User: The target is a copper(I)-binding protein from Alphaproteobacteria.

Target sequence: MLKTLTTATLLTLTASFAQAHDYTVGEMSIAHPYAFETAPMTRAGGGYMTITNGGDTPDRLVAVTADFPRVEVHQSLMRDGVAVMEPVPVLEIAPGETVTFAPGGYHVMFMGLDAPLVDGTRFPATLTFEQAGDVEVEFAVEARTADDAAPMDHGAMDHGSTEDGAADPHAGH

Starting minibinder sequence: SFEERLEEFYKLFFQPKLAKKFVKEFLKIYEEVGGNPEEAVKRSVTYIFEELKGYFTKEQFLSFQEFHEIFLKENQ

Folding the sequences together gives this model.
Amino acid sequence: MLKTLTTATLLTLTASFAQAHDYTVGEMSIAHPYAFETAPMTRAGGGYMTITNGGDTPDRLVAVTADFPRVEVHQSLMRDGVAVMEPVPVLEIAPGETVTFAPGGYHVMFMGLDAPLVDGTRFPATLTFEQAGDVEVEFAVEARTADDAAPMDHGAMDHGSTEDGAADPHAGH
Amino acid sequence: SFEERLEEFYKLFFQPKLAKKFVKEFLKIYEEVGGNPEEAVKRSVTYIFEELKGYFTKEQFLSFQEFHEIFLKENQ
């Protein structure tokens, strides 16, 4: 009665690569930490991730640290139609809440880089939650896309013009 | 000195040679706008953006601008 399943462990192969990027500490889940590559003459980079509080009490992200001289969380906001950036020294995450770090929202600034962040590499960082404690994650460095390089000018544009379609020449000449 | 502290701040974002260049330009602009910190920072960020031509993301420029304004308030 020992019909051993030959249940192949096909699963393990893909699970190993799928997402080493999901991290858990206490009730907090962190998904897909990544950063954009940087140019050689610059010493600052931006990082992103998704944080979910699966618990029933609030928690707070109170620090992000890495092997760089200065690391801070910032938020893009719209103020009077202009994008502005404000520091977020403490980020509260309500029960059941998911906070997405993305261009145009929250991000991590990594400052004083000794060497460029290179596409395809990784670096460790520590997230510190007030209740859940510390978790070490790896940020995966990725190439920038054209959209990530685009200017952040959009408040004043209640859109009198085409967004990306400068297709129509304005000219009559 | 103020210029030395400003240069250490710029080195958080730029290689030392660029940091020196951009600090000199900031100080020139700051004098031209009569010591108005917000106007000086806005013009300096515009100058740096054109000089680097897409080596920074727009979010990195906005962060630099915000930190620059905070730095000026703290170091008067």

All structures and binding effects here are computed, not measured.

How does the variant with binder mutations F14D and E66R compare with the starting design, our reference, in affinity for the target?

Expert: It is predicted to fall far short of the reference. Loop residue F14 only grazes target M41 and R43, while E66, in the binder's helix 4, rests against target M85. The variant cannot be placed reliably on the target, so contacts do not explain the loss, and this step cannot separate the two mutations.

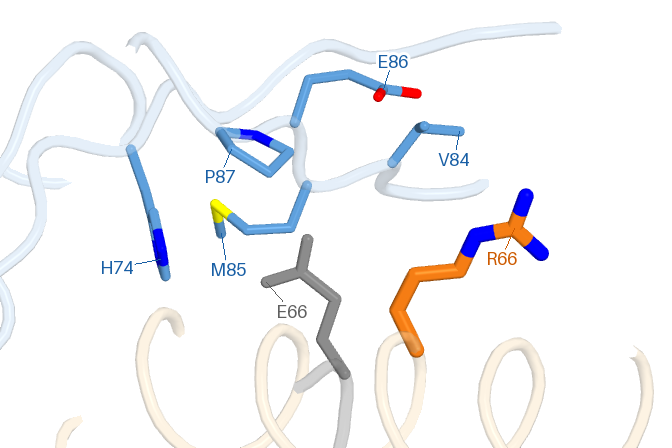
E66R is shown with the old side chain in gray, the new one in orange, and target H74, V84, M85, E86 and P87 in blue. In every panel, a dashed line is a polar contact in that particular model; a bond that most other predictions lack is treated as absent in the text.

User: Does the E50K variant bind the target more tightly than the reference does?

Expert: No, it is predicted to bind about as tightly. The modelled pose shifts and binder K58 loses contact with target P151, but neither glutamate nor lysine at this helix 3 position touches the target consistently. The reference stays.

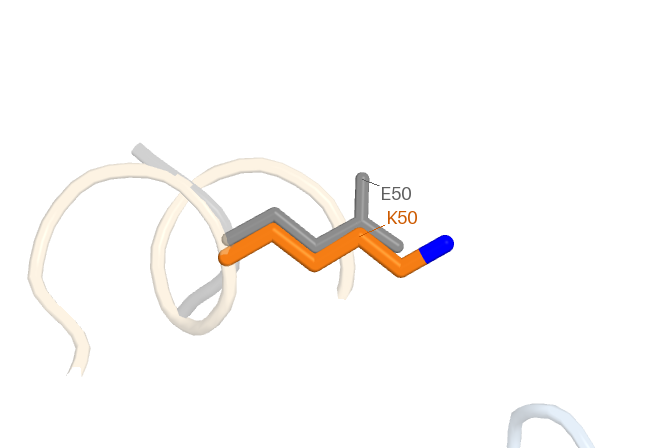
E50K is shown with the old binder laid onto the new pose and no target residue close enough to draw.

User: What is the expected affinity change for T57D?

Expert: None to speak of. The binder's loop threonine only brushes target R144 and D148. In a shifted pose, aspartate forms a salt bridge with target R144 and a hydrogen bond to target Y48. The cost of stripping water from the new charge may cancel their benefit, and the mutation is not kept.

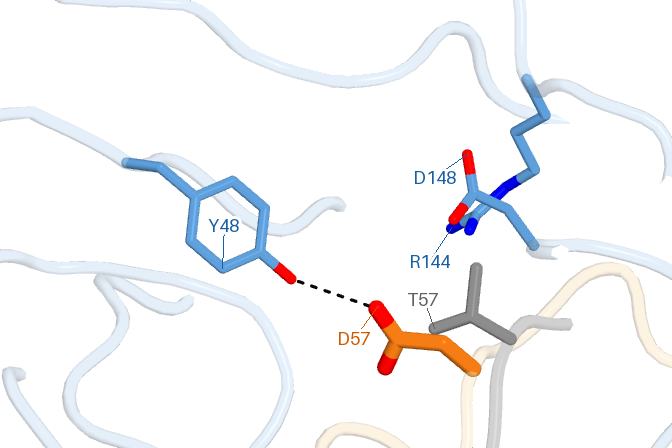
T57D is shown with target Y48, R144 and D148.

User: Would E59K make a stronger or a weaker candidate for binding?

Expert: Weaker, the predictions suggest. In the binder's helix 4, E59 hydrogen-bonds to target Y48 and the backbone of target G104, and lies against target P103. Lysine's charged amine cannot accept hydrogen bonds as a carboxylate does, which may account for the loss, though the variant has no dependable pose to confirm it.

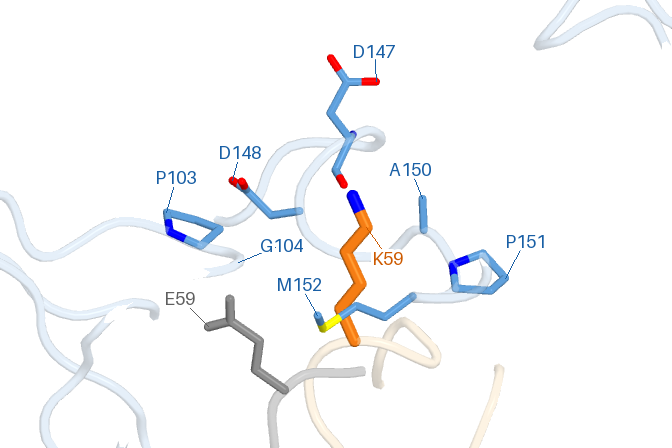
E59K is shown on the earlier design's pose, with target residues including P103, G104 and D148.

User: How does L62E look for binding?

Expert: Poor; predicted binding deteriorates. Binder L62, in helix 4, makes a nonpolar contact with target M85. The variant's placement is uncertain, but a short, negatively charged side chain is plausibly a poor partner for that methionine. Leucine stays.

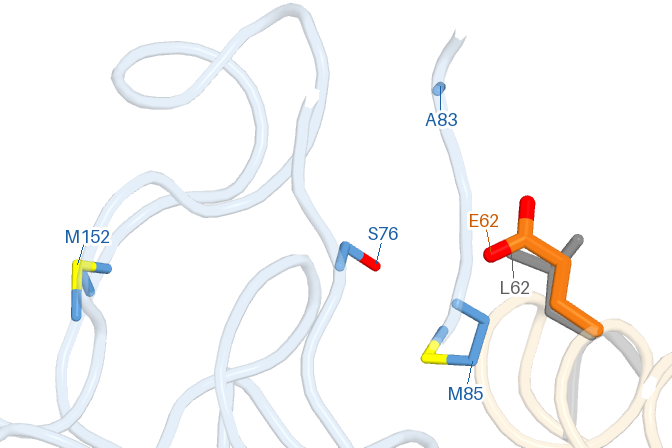
L62E is shown with target S76, A83, M85 and M152.

User: How does F14E compare with the reference in affinity?

Expert: Its predicted affinity falls far below the reference's. Binder F14 has only glancing contact with target M41 and R43, and the variant yields no trustworthy pose, so contacts leave the size of the loss unexplained. The ring may support the loop between binder F13 and Q15, which both hydrogen-bond to the target's backbone. This also suggests that the similar F14D could have been enough to spoil the first step.

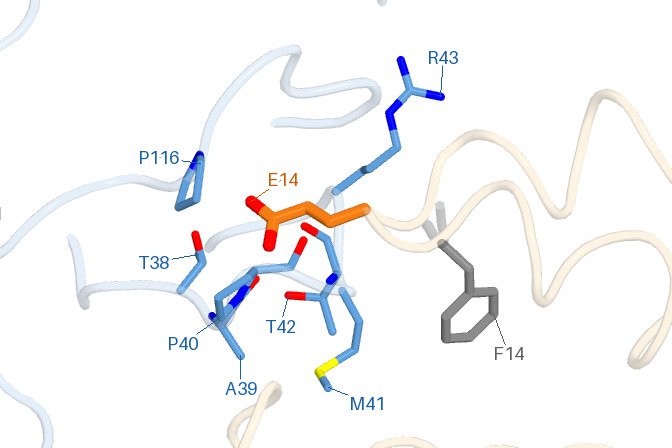
F14E is shown on the earlier design's pose, with target residues including M41, T42 and R43.

User: Does the variant with Y55F and F67K bind more tightly than the reference?

Expert: No, about as tightly, by prediction. Binder loop residue Y55 touches target A39 and M41 and makes a backbone hydrogen bond to target R144; phenylalanine retains only the A39 contact. In helix 4, binder F67 sits against target R70, E72, H74 and M111. Lysine keeps the M111 contact and forms a salt bridge with E72, but brings its positive charge near R70.

The pose also shifts, parting binder K58 from target P151 and breaking the hydrogen bond from binder S63 to target H107. Gains and losses may offset each other, and neither mutation is kept.

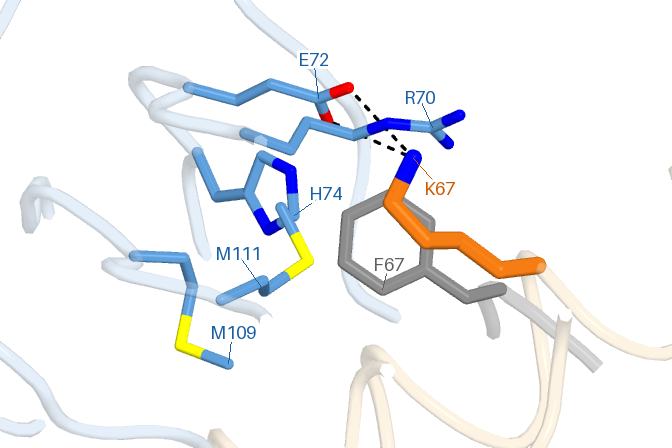
F67K is shown with target R70, E72, H74, M109 and M111.

User: What affinity change is expected for F67L?

Expert: A large predicted increase, making this variant the reference. Leucine keeps the contacts with target R70, H74 and M111 and gives up the one with target E72, while binder E59 gains contact with target H107. A smaller nonpolar side chain probably fits this site better than a rigid ring, without the charge that lysine puts beside the arginine.

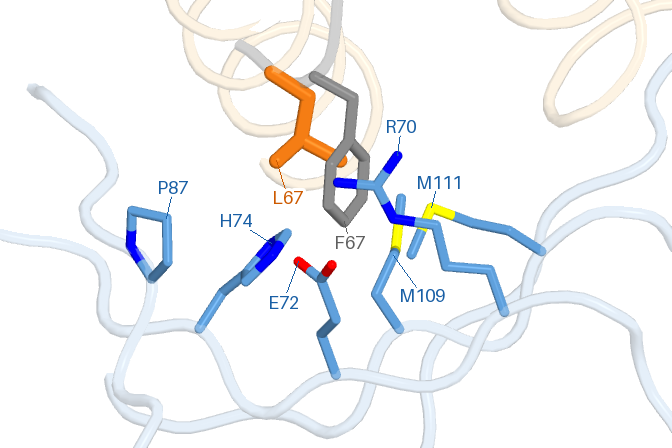
F67L is shown with target R70, E72, H74, P87, M109 and M111.

User: Would F49M be a stronger or a weaker candidate?

Expert: Neither; its modelled binding seems equivalent. F49, in the binder's helix 3, leans on target M152, whereas methionine finds no lasting contact. Binder S63 and E66 also lose contact with target M109 and P87, respectively. These losses appear to matter little here, and the reference is unchanged.

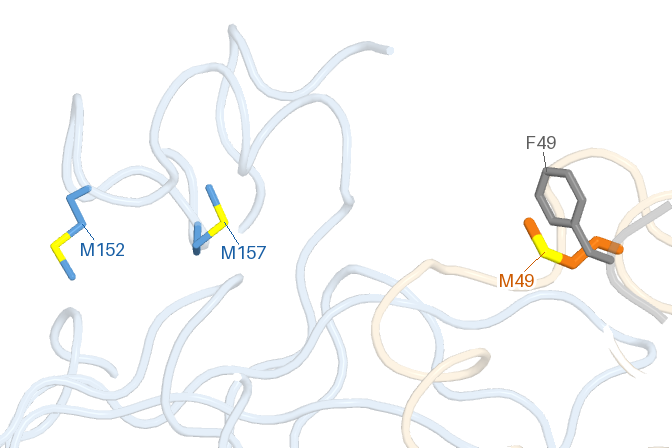
F49M is shown with target M152 and M157.

User: How do F9E and Y55F together look for binding?

Expert: Poor; computed binding weakens. F9, in the binder's helix 1, hardly reaches target R70, while glutamate forms a salt bridge with it. Y55F keeps contact with target A39 but loses target M41. The salt bridge apparently fails to repay what is given up. Y55F was also part of a neutral pair, which casts some suspicion on F9E, but neither is tested alone. Both are dropped.

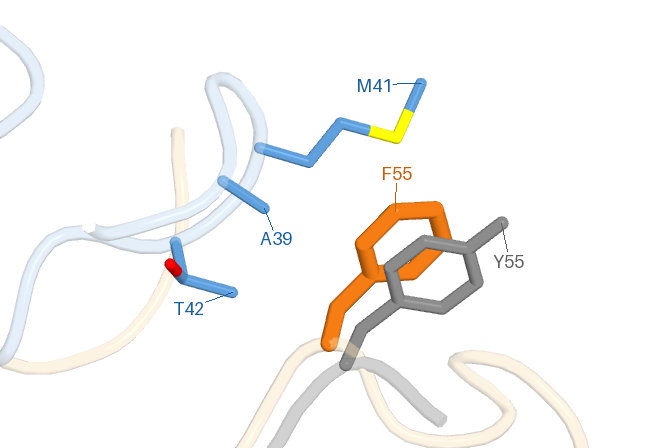
Y55F is shown with target A39, M41 and T42.

User: How does the affinity of E66M compare with that of the reference?

Expert: It is predicted to outperform the reference, and E66M is carried forward with F67L. Binder E66 lies against target M85 and P87; methionine keeps both and also reaches target H74 and E86, although binder I70 loses its contact with P87. A flexible, uncharged chain probably suits this methionine and proline surface, and it avoids placing a negative charge near target E86.

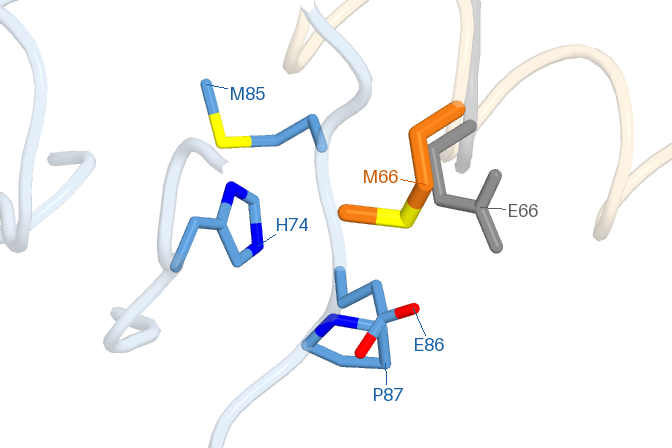
E66M is shown with target H74, M85, E86 and P87.

User: On this reference, does E50K give tighter binding?

Expert: No, predicted binding is about as tight as before. Again neither side chain at binder position 50 holds a stable contact with the target, so the sign of its charge seems unimportant. Glutamate stays.

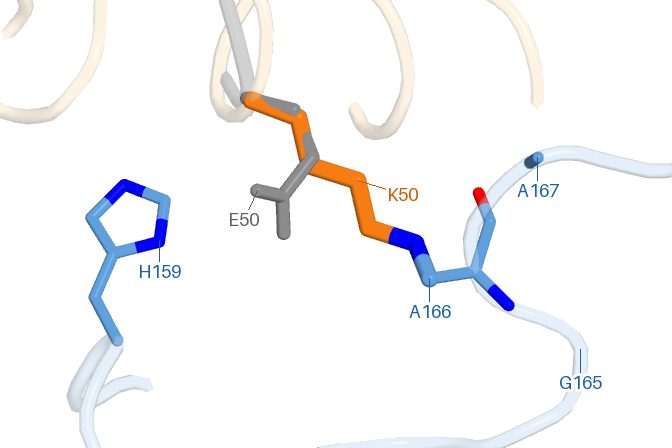
E50K is shown with the old binder laid onto the new pose, alongside target H159, G165, A166 and A167.

User: What is the expected affinity change for L12F with L67F?

Expert: A large predicted decrease. At binder position 12, in helix 1, phenylalanine preserves leucine's contact with target R70 and its backbone hydrogen bond with target G112, and adds target P69. At position 67, the restored ring touches target R70 and E72 as well as H74 and M111. Undoing the favorable F67L is the likely cause, though L12F may contribute. A wider set of contacts need not mean a better fit.

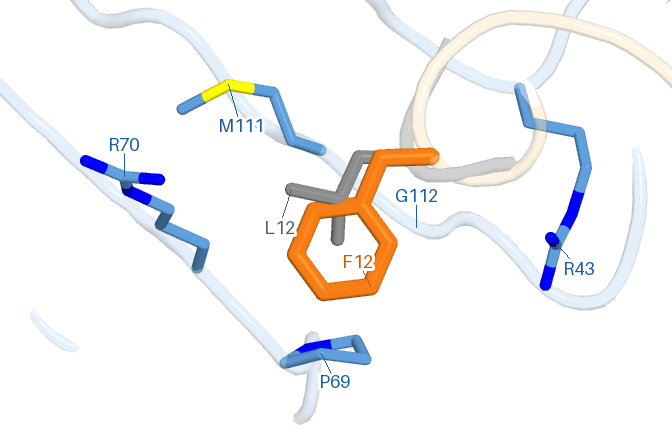
L12F is shown with target R43, P69, R70, M111 and G112.

User: Would L52M with K58L make a stronger or a weaker candidate?

Expert: Neither; the predictions put it about level with the reference. In the binder's helix 3, L52 skims target M41 and T42, and methionine settles against M41. In helix 4, K58 scarcely meets target A83, while leucine rests on target M152. The pose shifts, and the added nonpolar contacts bring no evident advantage, so neither mutation is kept.

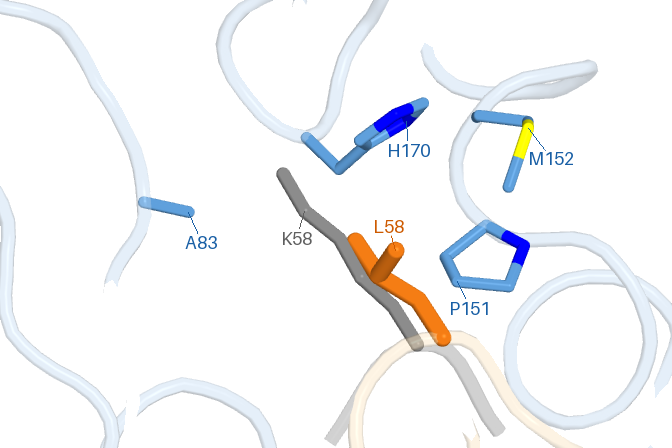
K58L is shown with target A83, P151, M152 and H170.

User: How does F14E combined with F49V look for binding?

Expert: Unfavorable; binding is expected to deteriorate. Like phenylalanine, glutamate at binder position 14 only grazes target M41 and R43, and the faint contact with target T42 disappears. Valine at 49 sits against target M152, which F49 only brushes in this reference. These contacts explain little, but the result for F14E alone makes it the likelier cause.

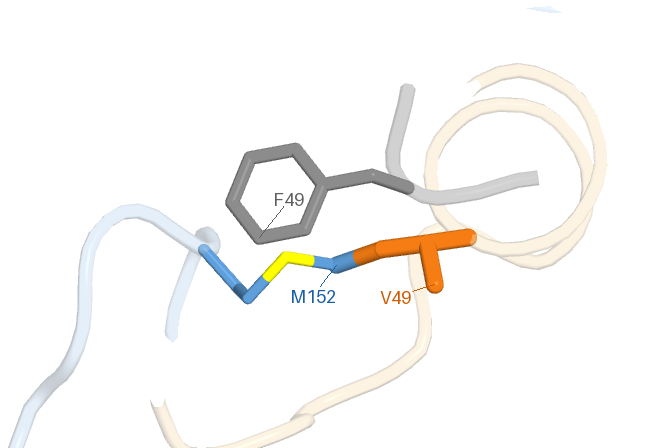
F49V is shown with target M152, with the old binder laid onto the new pose.

User: How does T46N compare with the reference in affinity?

Expert: It is predicted to match the reference closely. Neither threonine nor asparagine at this helix 3 position engages the target steadily. Binder L52 gains contact with target M41, to no apparent effect, and the reference stands.

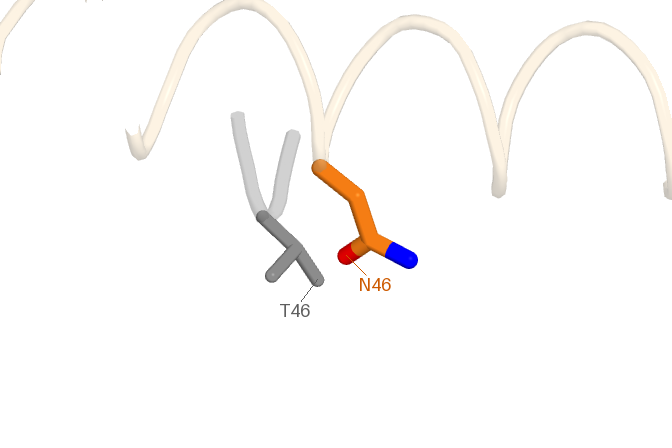
T46N is shown with no target residue near enough to draw.

User: Does the variant with Y55Q and Q60D bind more tightly than the reference?

Expert: Yes, it is predicted to bind more tightly, and it becomes the reference. In a shifted pose, binder Q55 keeps tyrosine's contact with target A39, loses target M41 and gains a backbone hydrogen bond to target R144, as Y55 had in the starting design. In helix 4, binder D60 lies against target M109, just as glutamine does. The smaller side chains may let the binder seat better, but this step cannot credit either mutation alone.

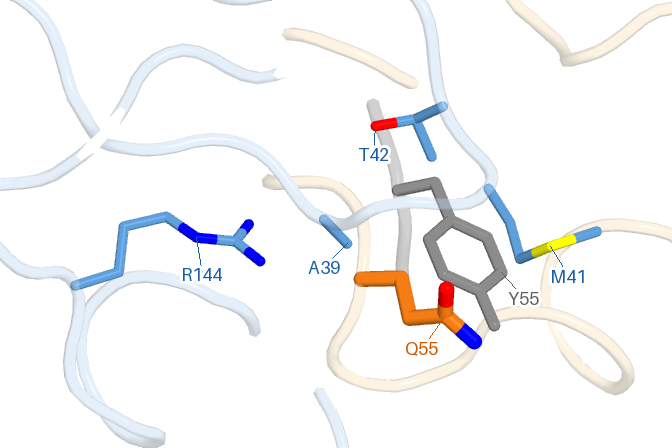
Y55Q is shown with target A39, M41, T42 and R144.

User: What change in affinity is expected for L62K?

Expert: Essentially none is predicted, so leucine stays. Binder L62 touches target M85 and M157, and lysine retains only M85. As the pose shifts, binder F49 loses target M152, and binder E59 loses target M85 and H107. Lysine's long hydrocarbon stem may stand in for leucine against M85 in a way that the shorter, acidic glutamate cannot.

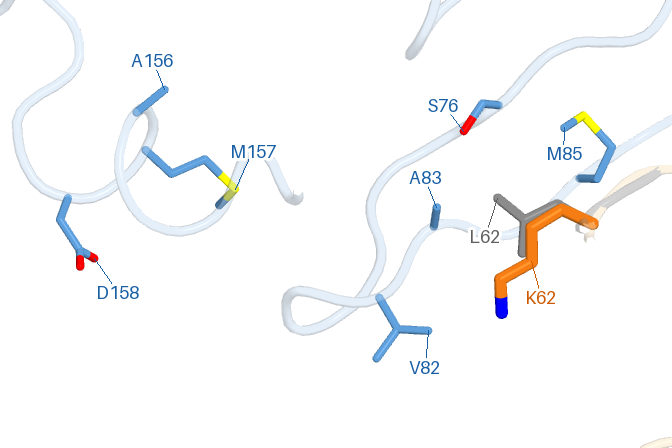
L62K is shown with target residues including S76, A83, M85 and M157.

User: Which design ranks best overall?

Expert: The one carrying Y55Q, Q60D, E66M and F67L, whose predicted binding is far better than the starting design's and whose interface is modelled with confidence.

Final sequence: SFEERLEEFYKLFFQPKLAKKFVKEFLKIYEEVGGNPEEAVKRSVTYIFEELKGQFTKEDFLSFQMLHEIFLKENQ

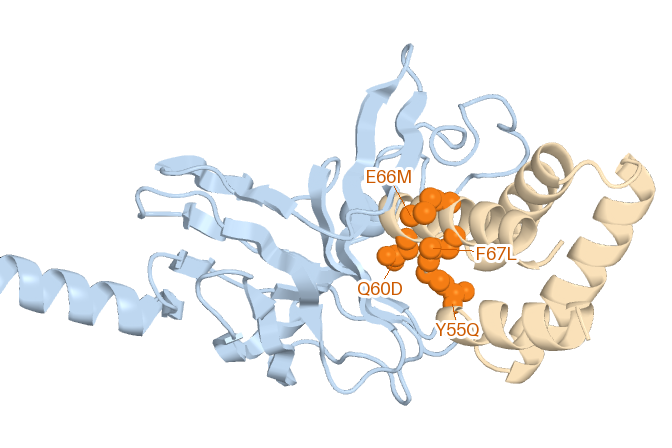
The whole final complex is shown with the target in pale blue, the binder in pale orange and the side chains that differ from the start as orange spheres.

User: What does this target want from a binder?

Expert: The predictions favor a binder whose helix 4 covers the target's methionine- and histidine-rich strands. The clearest preferences are leucine at binder position 67, against target R70, H74 and M111, and methionine at 66, against target H74, M85, E86 and P87. Position 62 takes leucine or lysine beside target M85, and 59 favors glutamate, which hydrogen-bonds to the backbone of target G104. Binder S63 hydrogen-bonds to target H74 and H107, though no step varies it.

Alongside, binder K11, L12, F13 and Q15 use their backbones to hydrogen-bond with target M41, R43 and G112. Phenylalanine is favored at binder position 14 despite its slight contact, and Q55 and D60 are favored as a pair.

The predictions argue against acidic residues at binder positions 14 and 62, lysine at 59, phenylalanine or lysine in place of leucine at 67, and F9E paired with Y55F. The mutations at 46, 50 and 57 make little difference. No variant with a new salt bridge improves predicted binding; the gains traceable to a single mutation come from well-fitted nonpolar side chains on helix 4.